The binder covers a surface of the spore cortex-lytic protein from Eubacteriales that is built mostly of beta strands, with nonpolar and charged side chains lying close together. All structures and outcomes described here are computed, and no binding measurement enters into them.

Target sequence, possibly one domain of the protein: MDAFGTILTRVYTSRAQIPVSGATVAFTQRGAEGRHKLLAVRVTDGNGRTAPVQVSTPDDAASESPGTVEPFAVCDIWAESPGYELLVVENVQIFPNTETIQDLELIPLPEQTDALLPEHPVNIPPQSL

Starting binder, a nanobody: QVQLVESGGGLAKPGGSLRLSCVATGTFTKDFLFGWYRQAPGKDRELVAEILLRFFKTYADSVKGRFTISRDDAKNAVYLQMSDLKSEDTAVYYCNIELIYEDPGVTDESEYWGQGTRVTVSS

Co-folded model of the target and the binder:
């Protein structure tokens, strides 16, 4: 039986963690043939937060059968906001019955350009069970 | 409901260029993932290029540096500029749009595909 977890993001900039409202955040999984599967798109509120996204996960009991099923779902998170570098965080783990909060720090672009820099993925290690 | 109309395919010589267009009608403004796929005879459909949101572009390794995806929101259109065409680019090219939030239990039925436009690169 499949279970569910949730994920949301907190989007901010600078060392003072200033919220970035109005940022667009996409949540995807990898599909067959190199396709992205789009789970959701959210826009950050005045506190820099996205509303939660529900994600199907393996049942937590499946972790008692090592080598057959990973105990979590995986998604990639894509954030963009005008004036900031593009941000991709790959392989975010989502556990059953758990709310995952992914912090996303956006780095401002130089003021004279709207050109987006090539993204560079930020990989987050699998969480310990 | 979304309808996709592809155009711009045809015959090209090696080293040539073509520009594919995909114009969407219906609920295009809610679509955040656009893709160009291709299918050569006897092969599975493969991703060529996609654009997620406004600025995230992804390309198959075989086309990097030669193909460019772009979108024009005013025309509800997505383009594939193909340059330096090679015989291995011969295929039927399909436009795809994936719907979001509006489709519970997202599956292939939540995607819309065009009918395809044939590209032939003769050597």
């Amino acid at each position: 039986m499949d279970a569910f977890g949730t994920i949301l993001t907190r989007v901010y900039t600078s060392r003072a963690q200033i919220p970035v409202s109005g940022a667009t955040v996409a949540f995807t999984q990898r599909g067959a043939e190199g396709r992205h599967k789009l789970l959701a798109v959210r826009v950050t509120d005045g506190n820099g937060r996205t509303a939660p996204v529900q994600v199907s996960t393996p049942d937590d009991a499946a972790s008692e059968s090592p080598g057959t099923v990973e105990p979590f779902a995986v998604c990639d998170i894509w954030a963009e906001s005008p004036g900031y570098e593009l941000l991709v965080v790959e392989n975010v783990q989502i556990f059953p019955n758990t709310e995952t909060i992914q912090d996303l720090e956006l780095i401002p672009l130089p003021e004279q350009t709207d050109a987006l820099l090539p993204e560079h993925p930020v990989n987050i290690p699998p969480q310990s069970l | 409901q979304v309808q996709l109309v592809e155009s711009g395919g045809g015959l090209a010589k090696p080293g040539g260029s073509l520009r594919l267009s995909c114009v969407a009608t219906g609920t295009f403004t809610k679509d955040f993932l656009f893709g160009w796929y291709r299918q050569a005879p006897g092969k599975d459909r493969e991703l060529v290029a996609e654009i997620l949101l406004r600025f995230f572009k992804t390309y198959a390794d075989s086309v990097k540096g030669r193909f460019t995806i772009s979108r024009d929101d005013a025309k509800n259109a997505v383009y594939l500029q193909m340059s330096d065409l090679k015989s291995e680019d011969t295929a039927v090219y399909y436009c795809n749009i994936e719907l979001i939030y509006e489709d519970p239990g997202v599956t292939d039925e939540s995607e819309y595909w065009g009918q395809g436009t044939r590209v032939t690169v003769s050597s």

Numbering is sequential along each chain and follows no antibody scheme. At the outset, the binder's CDR2 loop lies across target A26, W78, E80 and L86, while CDR1 and CDR3 meet the target stretch from R35 to V41. Each candidate is made from, and compared with, the best design so far, called the reference.

## Candidate 1

Predicted binding strength for the L33I+E111D variant is about level with the reference. In CDR1, I33 keeps the contact with target H36 and adds L38, while in CDR3 the shorter D111 still pairs with target R35. Binder E98, however, loses its hydrogen bond to the backbone of target L38. Gains and losses may cancel, and the starting design stays.

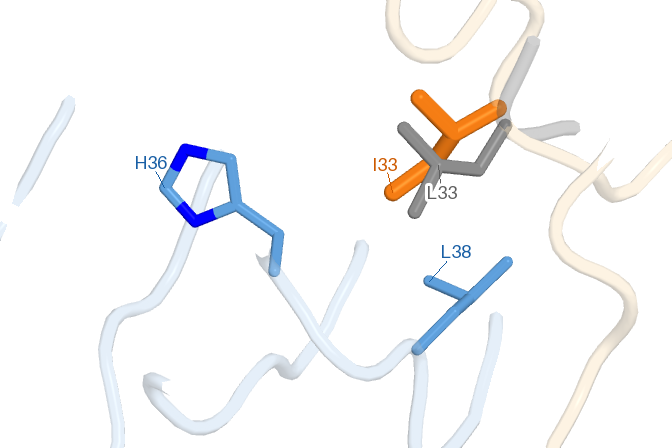
L33I beside target H36 and L38, with the old side chain gray, the new one orange and target residues blue. Each close-up shows one of several predicted models, with close polar atoms joined by dashes; a bond that most other predictions lack is treated as absent in the text.

## Candidate 2

With L52I+I100V+T107D, modelled binding comes out stronger than for the reference. In CDR2, I52 trades target A26 for H36 and keeps W78. In CDR3, the smaller V100 trades target V41 for A40 and keeps L38, while D107 has no steady partner. Binder E98 gains a salt bridge to target R35, perhaps because the repacking seats the loop better. All three replacements are carried forward.

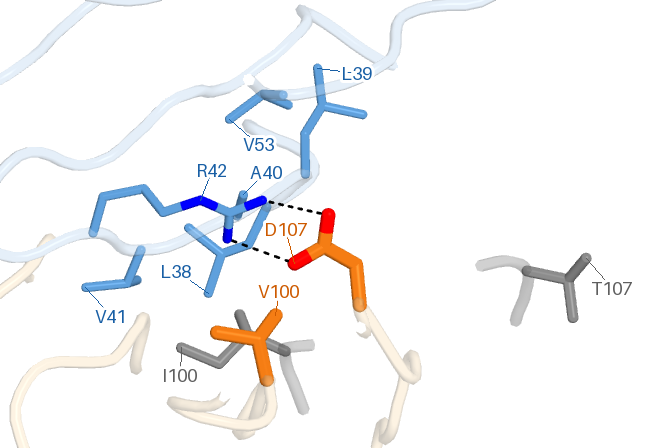
I100V and T107D, with target L38 through R42.

## Candidate 3

The computed verdict on F56Y+D107Q is much worsened binding. Binder F56 in CDR2 rests on a broad target patch that includes W78, A79 and L86 through V88, of which tyrosine retains only W78 and L86. Since binder position 107 stays off the interface, the likelier cause is a hydroxyl that fits poorly in this largely nonpolar site.

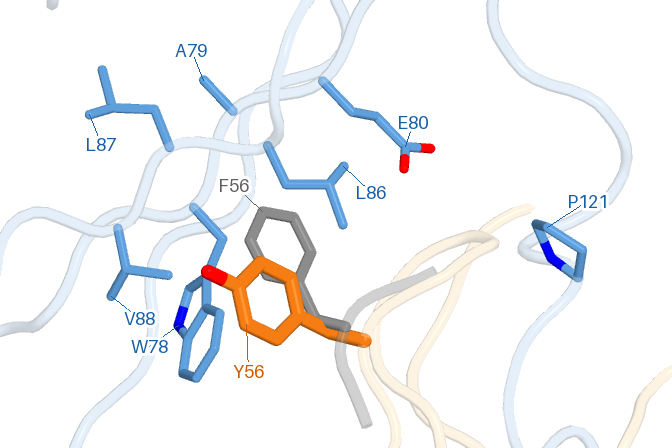
F56Y among target W78, A79, E80 and L86 through V88.

## Candidate 4

F55E+F56E+Y101D is predicted to give a far poorer binder than the reference. E55 only grazes target E80, E56 holds just target W78 and L86, and the binder shifts. Binder position 101 makes no lasting contact in either form. Exchanging aromatic rings for carboxylates near an acidic target residue plausibly combines lost packing with repulsion.

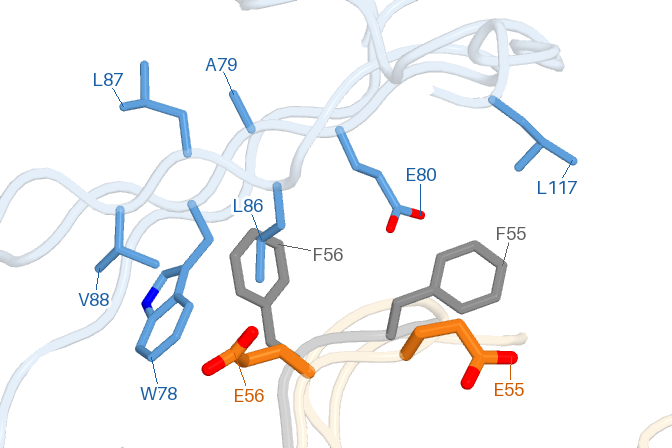
F55E and F56E near target W78, E80 and L86.

## Candidate 5

Owing to L33F+F56L+V100I, the complex is expected to weaken greatly. In the reference, these binder positions touch target H36, L38 and the patch around W78. The variant cannot be placed on the target with confidence, so no new contacts are available to explain the loss.

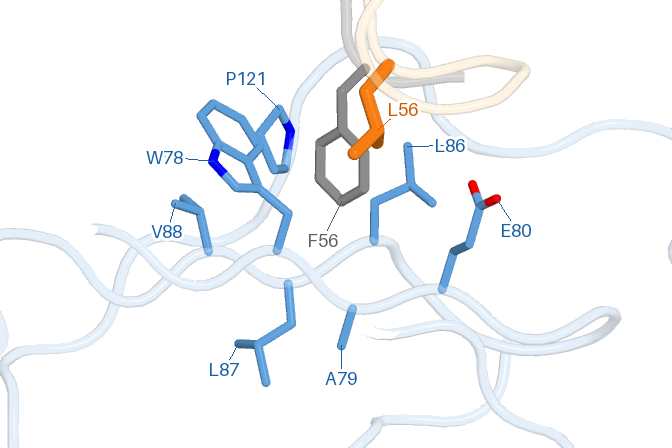
F56L with target W78, A79, E80 and L86.

## Candidate 6

Computed binding strength for the L53Y+R54L+T58I variant is far lower than for the reference. Binder L53 lies against target T24, A26, V41 and E80, whereas the bulkier tyrosine keeps only T24 and V41. The binder moves, and its positions 54 and 55 lose their backbone hydrogen bonds to target E80. A new contact between I58 and target W78 apparently cannot compensate.

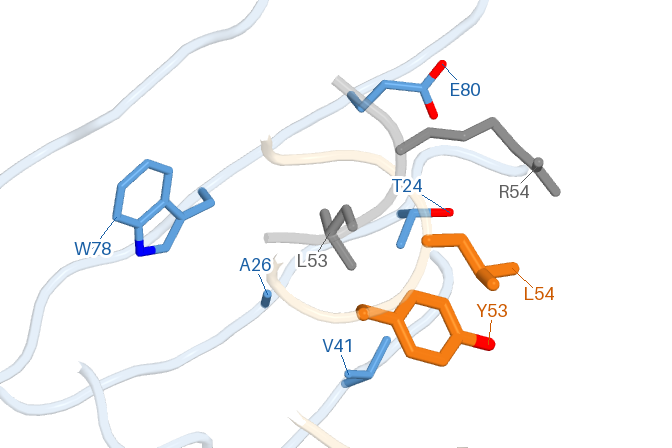
L53Y and R54L beside target T24, A26, V41 and E80.

## Candidate 7

With D31E+L33Y+E109D, predicted binding comes out about equal to the reference, which is retained. Both acidic replacements conserve charge at positions with little or no target contact. Y33 merely brushes target R35, H36 and L38, where leucine sits firmly against the last two, suggesting some tolerance in this part of CDR1.

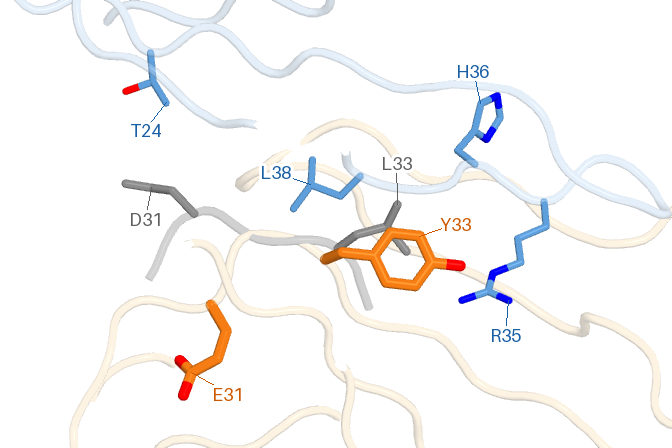
L33Y and D31E with target T24, R35, H36 and L38.

## Candidate 8

For T58V+D107S, the modelled verdict is improved binding. Valine has the shape of threonine with a methyl in place of the hydroxyl, and it brings this CDR2 position into contact with target H36. Binder E50 also comes to rest against target R35. S107 remains free of the target, so V58 is the likelier contributor, though it is not tested alone. Both enter the reference.

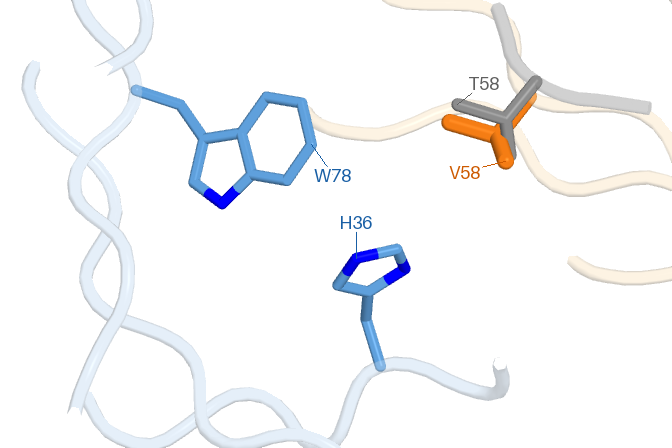
T58V next to target H36 and W78.

## Candidate 9

F32D+L53T+F55Y is expected to make a poorer binder than the reference. D32 gives up the CDR1 contact with target V41. T53 gains a hydrogen bond to target E80 but leaves A26 and W78, while Y55 reproduces the contacts of phenylalanine. The lost nonpolar packing may outweigh the new polar bond.

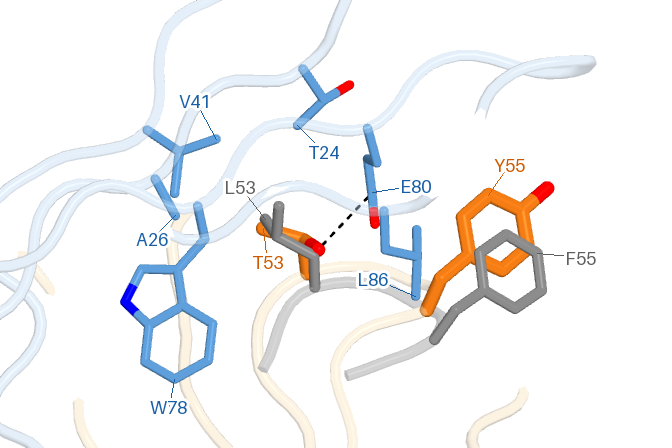
L53T and F55Y with target T24, A26, E80 and L86.

## Candidate 10

Owing to F55R+E98Q+V106S, the predicted complex strengthens. R55 keeps the backbone hydrogen bond to target E80 and the contact with L86, and adds a salt bridge to E80. Q98 surrenders the salt bridge to target R35, but its amide, both donor and acceptor, bonds to the target backbone at H36 as well as L38. S106 has no steady contact. The credit cannot be divided, and all three are carried forward.

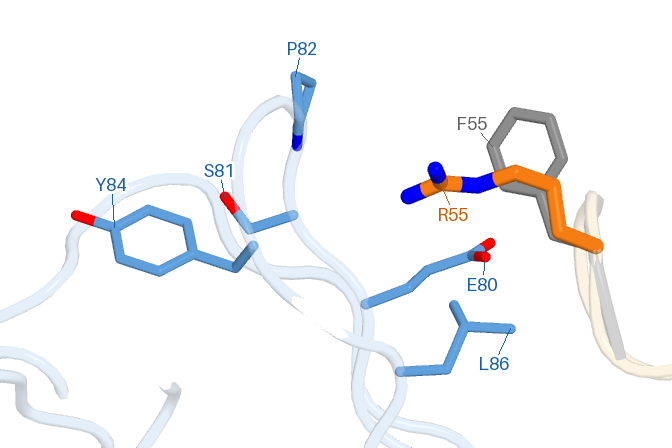
F55R beside target E80, Y84 and L86.

## Candidate 11

Modelled binding strength for the L53Y+R55K+F56M variant is lower than for the reference. Y53 loses target A26 and V41, and K55 exchanges the salt bridge for a hydrogen bond to the backbone of target Y84. The flexible M56 moves off target L86 and L87 toward T24 and A26. Disturbed nonpolar packing across CDR2 is a plausible cause.

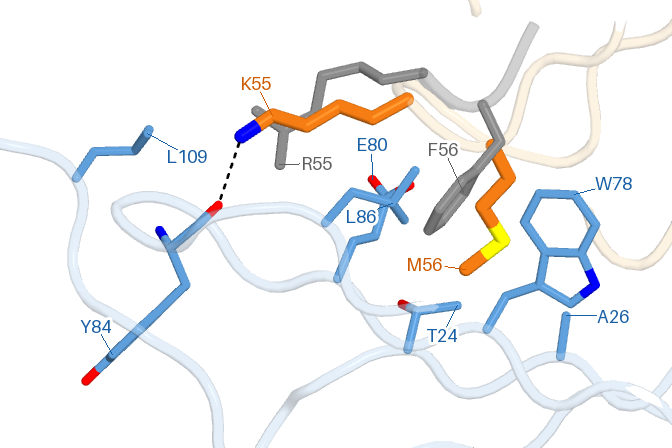
F56M and R55K among target A26, W78, E80, Y84 and L86.

## Candidate 12

With R54Y+V58I+E111R, computed binding comes out weaker than for the reference. Y54 preserves the backbone bond to target E80, but I58 loses target H36. The charge reversal at binder position 111 removes the salt bridge to target R35, leaving a hydrogen bond to the H36 backbone instead. Binder E50 and R55 also lose interactions, which new contacts by binder P104 do not seem to offset.

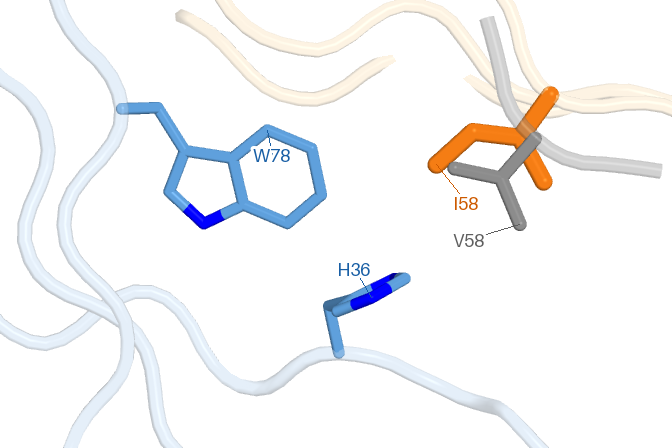
V58I with target H36 and W78.

## Candidate 13

The predicted verdict on I52R+L53V+R55P is sharply worsened binding. No reliable arrangement of the complex emerges, so any explanation rests on chemistry alone. Arginine brings charge to a position that lies against target W78, valine shortens a well-used side chain, and proline restricts the loop and removes a backbone NH near target E80.

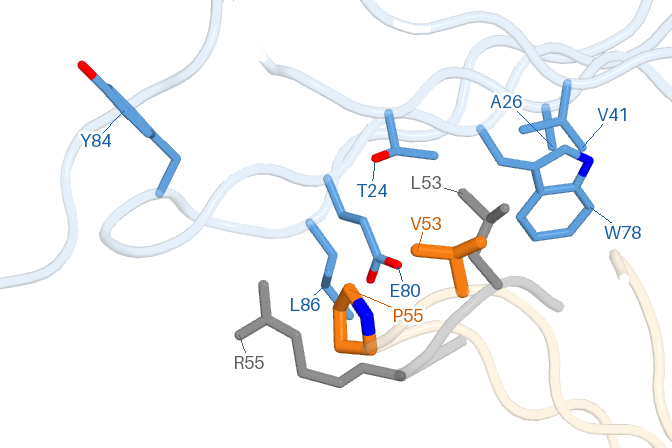
L53V and R55P laid onto the reference pose, near target A26, V41, E80 and L86.

## Candidate 14

L53F+F56W+V100L is modelled as a much poorer binder than the reference. W56 leaves target W78, A79 and L87 for L117 and P118, and L100 keeps only target V41. The binder shifts, and its L33 parts from target H36 and L38. Each replacement adds bulk, which suggests that these sites have little spare room.

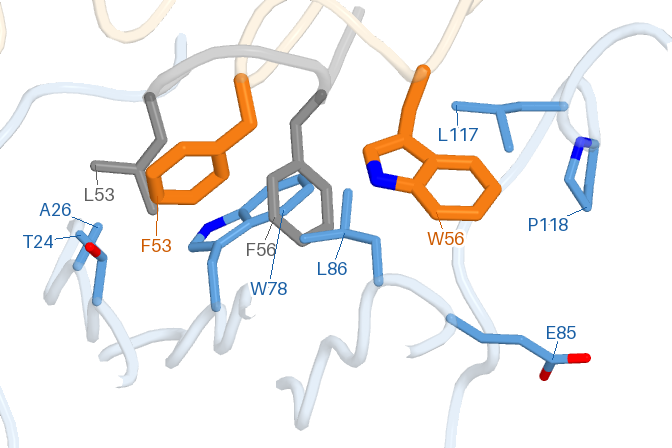
F56W and L53F with target A26, W78, L86, L117 and P118.

## Candidate 15

Owing to R55N+Q98A, the computed complex weakens. N55 offers target E80 a neutral hydrogen bond in place of the salt bridge, and A98 lacks the amide that bonds to the target backbone at H36 and L38. Either loss could matter, despite a new bond between the backbones of binder Y101 and target L38.

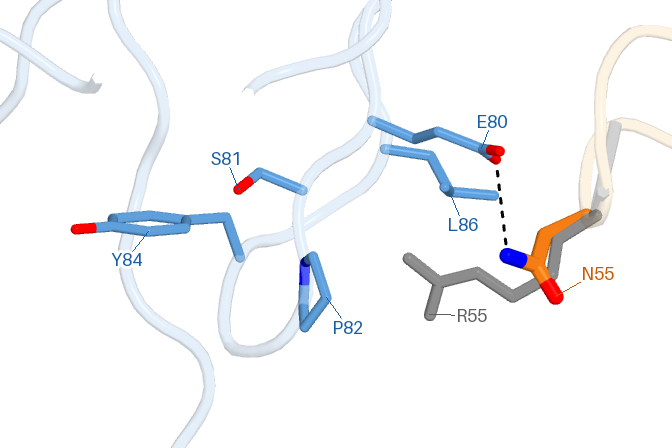
R55N near target E80, Y84 and L86.

## Candidate 16

Expected binding strength for the R54K+R55K variant is roughly level with the reference, which stays. Both lysines keep their backbone hydrogen bonds to target E80. K55 lies against target E80 and L86 without forming the salt bridge, so a long, positive side chain may suffice without that exact pairing.

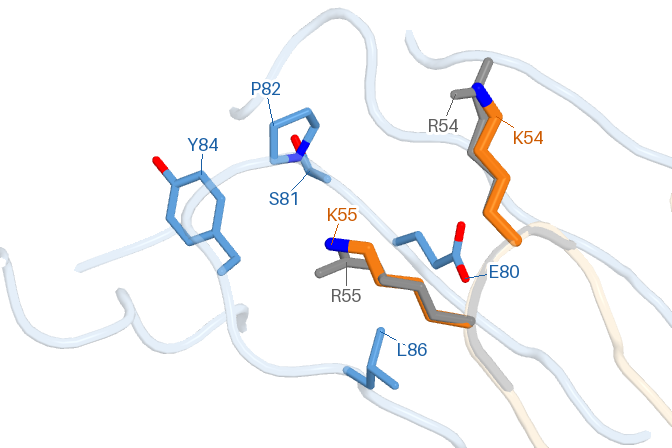
R54K and R55K beside target E80, Y84 and L86.

## Candidate 17

With L53M+V100I, predicted binding comes out weaker than for the reference. M53 gains target W78, but both new side chains lose target V41. The replacements remain nonpolar, so shape around that valine may be what counts.

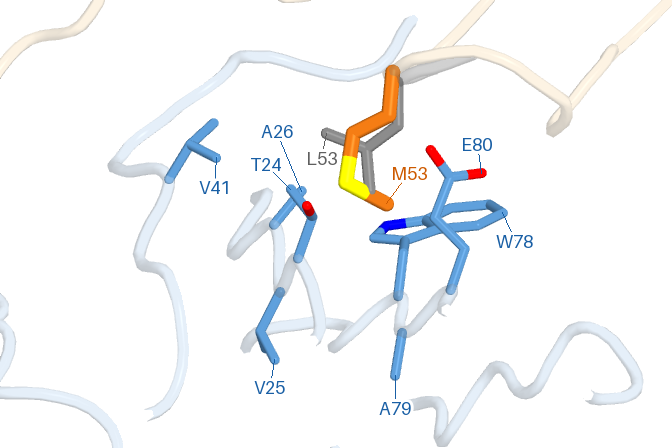
L53M among target T24, A26, V41, W78 and E80.

## Candidate 18

For L33F+E50D+V100E, the computed verdict is worsened binding. F33 leaves target H36 for A26 and T28, and the shorter D50 loses the hydrogen bonds to the side chain and backbone of target H36. E100 forms a salt bridge with target R42 but abandons L38 and V41. The new ion pair appears too little to repay these losses.

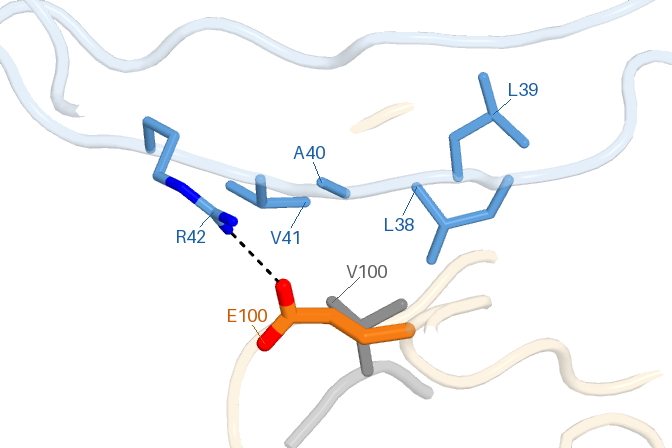
V100E with target L38 through R42.

## The resulting design

The best design is candidate 10, which is predicted to bind far better than the starting nanobody. It differs from the start by L52I+F55R+T58V+E98Q+I100V+V106S+T107S, and its interface is modelled with confidence.

Final sequence: QVQLVESGGGLAKPGGSLRLSCVATGTFTKDFLFGWYRQAPGKDRELVAEIILRRFKVYADSVKGRFTISRDDAKNAVYLQMSDLKSEDTAVYYCNIQLVYEDPGSSDESEYWGQGTRVTVSS

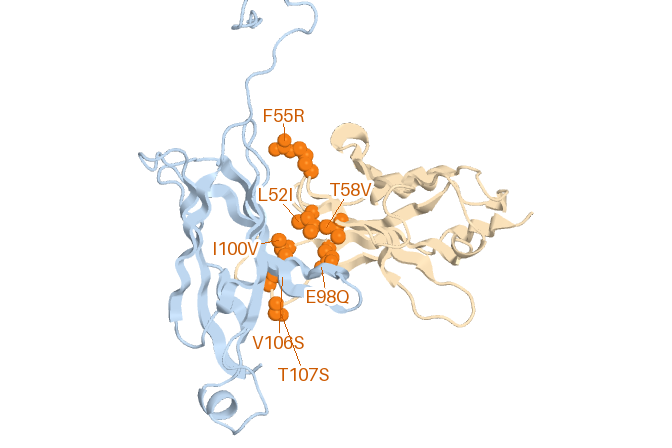
The whole final complex, with the target pale blue, the binder pale orange and side chains that differ from the start as orange spheres.

Because replacements always come in groups, preferences at single positions are inferences. The predictions favor a closely fitted nonpolar core in CDR2, with binder F56 on target W78, A79, L86 and L87, and binder L53 on target T24, A26 and V41. Compact, branched side chains complete the packing: binder I52 and V58 on target H36 and W78, and binder V100 on target L38, A40 and V41.

Around this core, the predictions favor backbone hydrogen bonds from binder positions 54 and 55 to target E80, with arginine or lysine at 55. They also favor binder E50 reaching target H36, an amide at binder position 98 facing the target backbone, and binder Y37 and an acid at 111 meeting target R35. They argue against resizing binder L53 or F56, enlarging V100, and bringing acidic side chains close to target E80.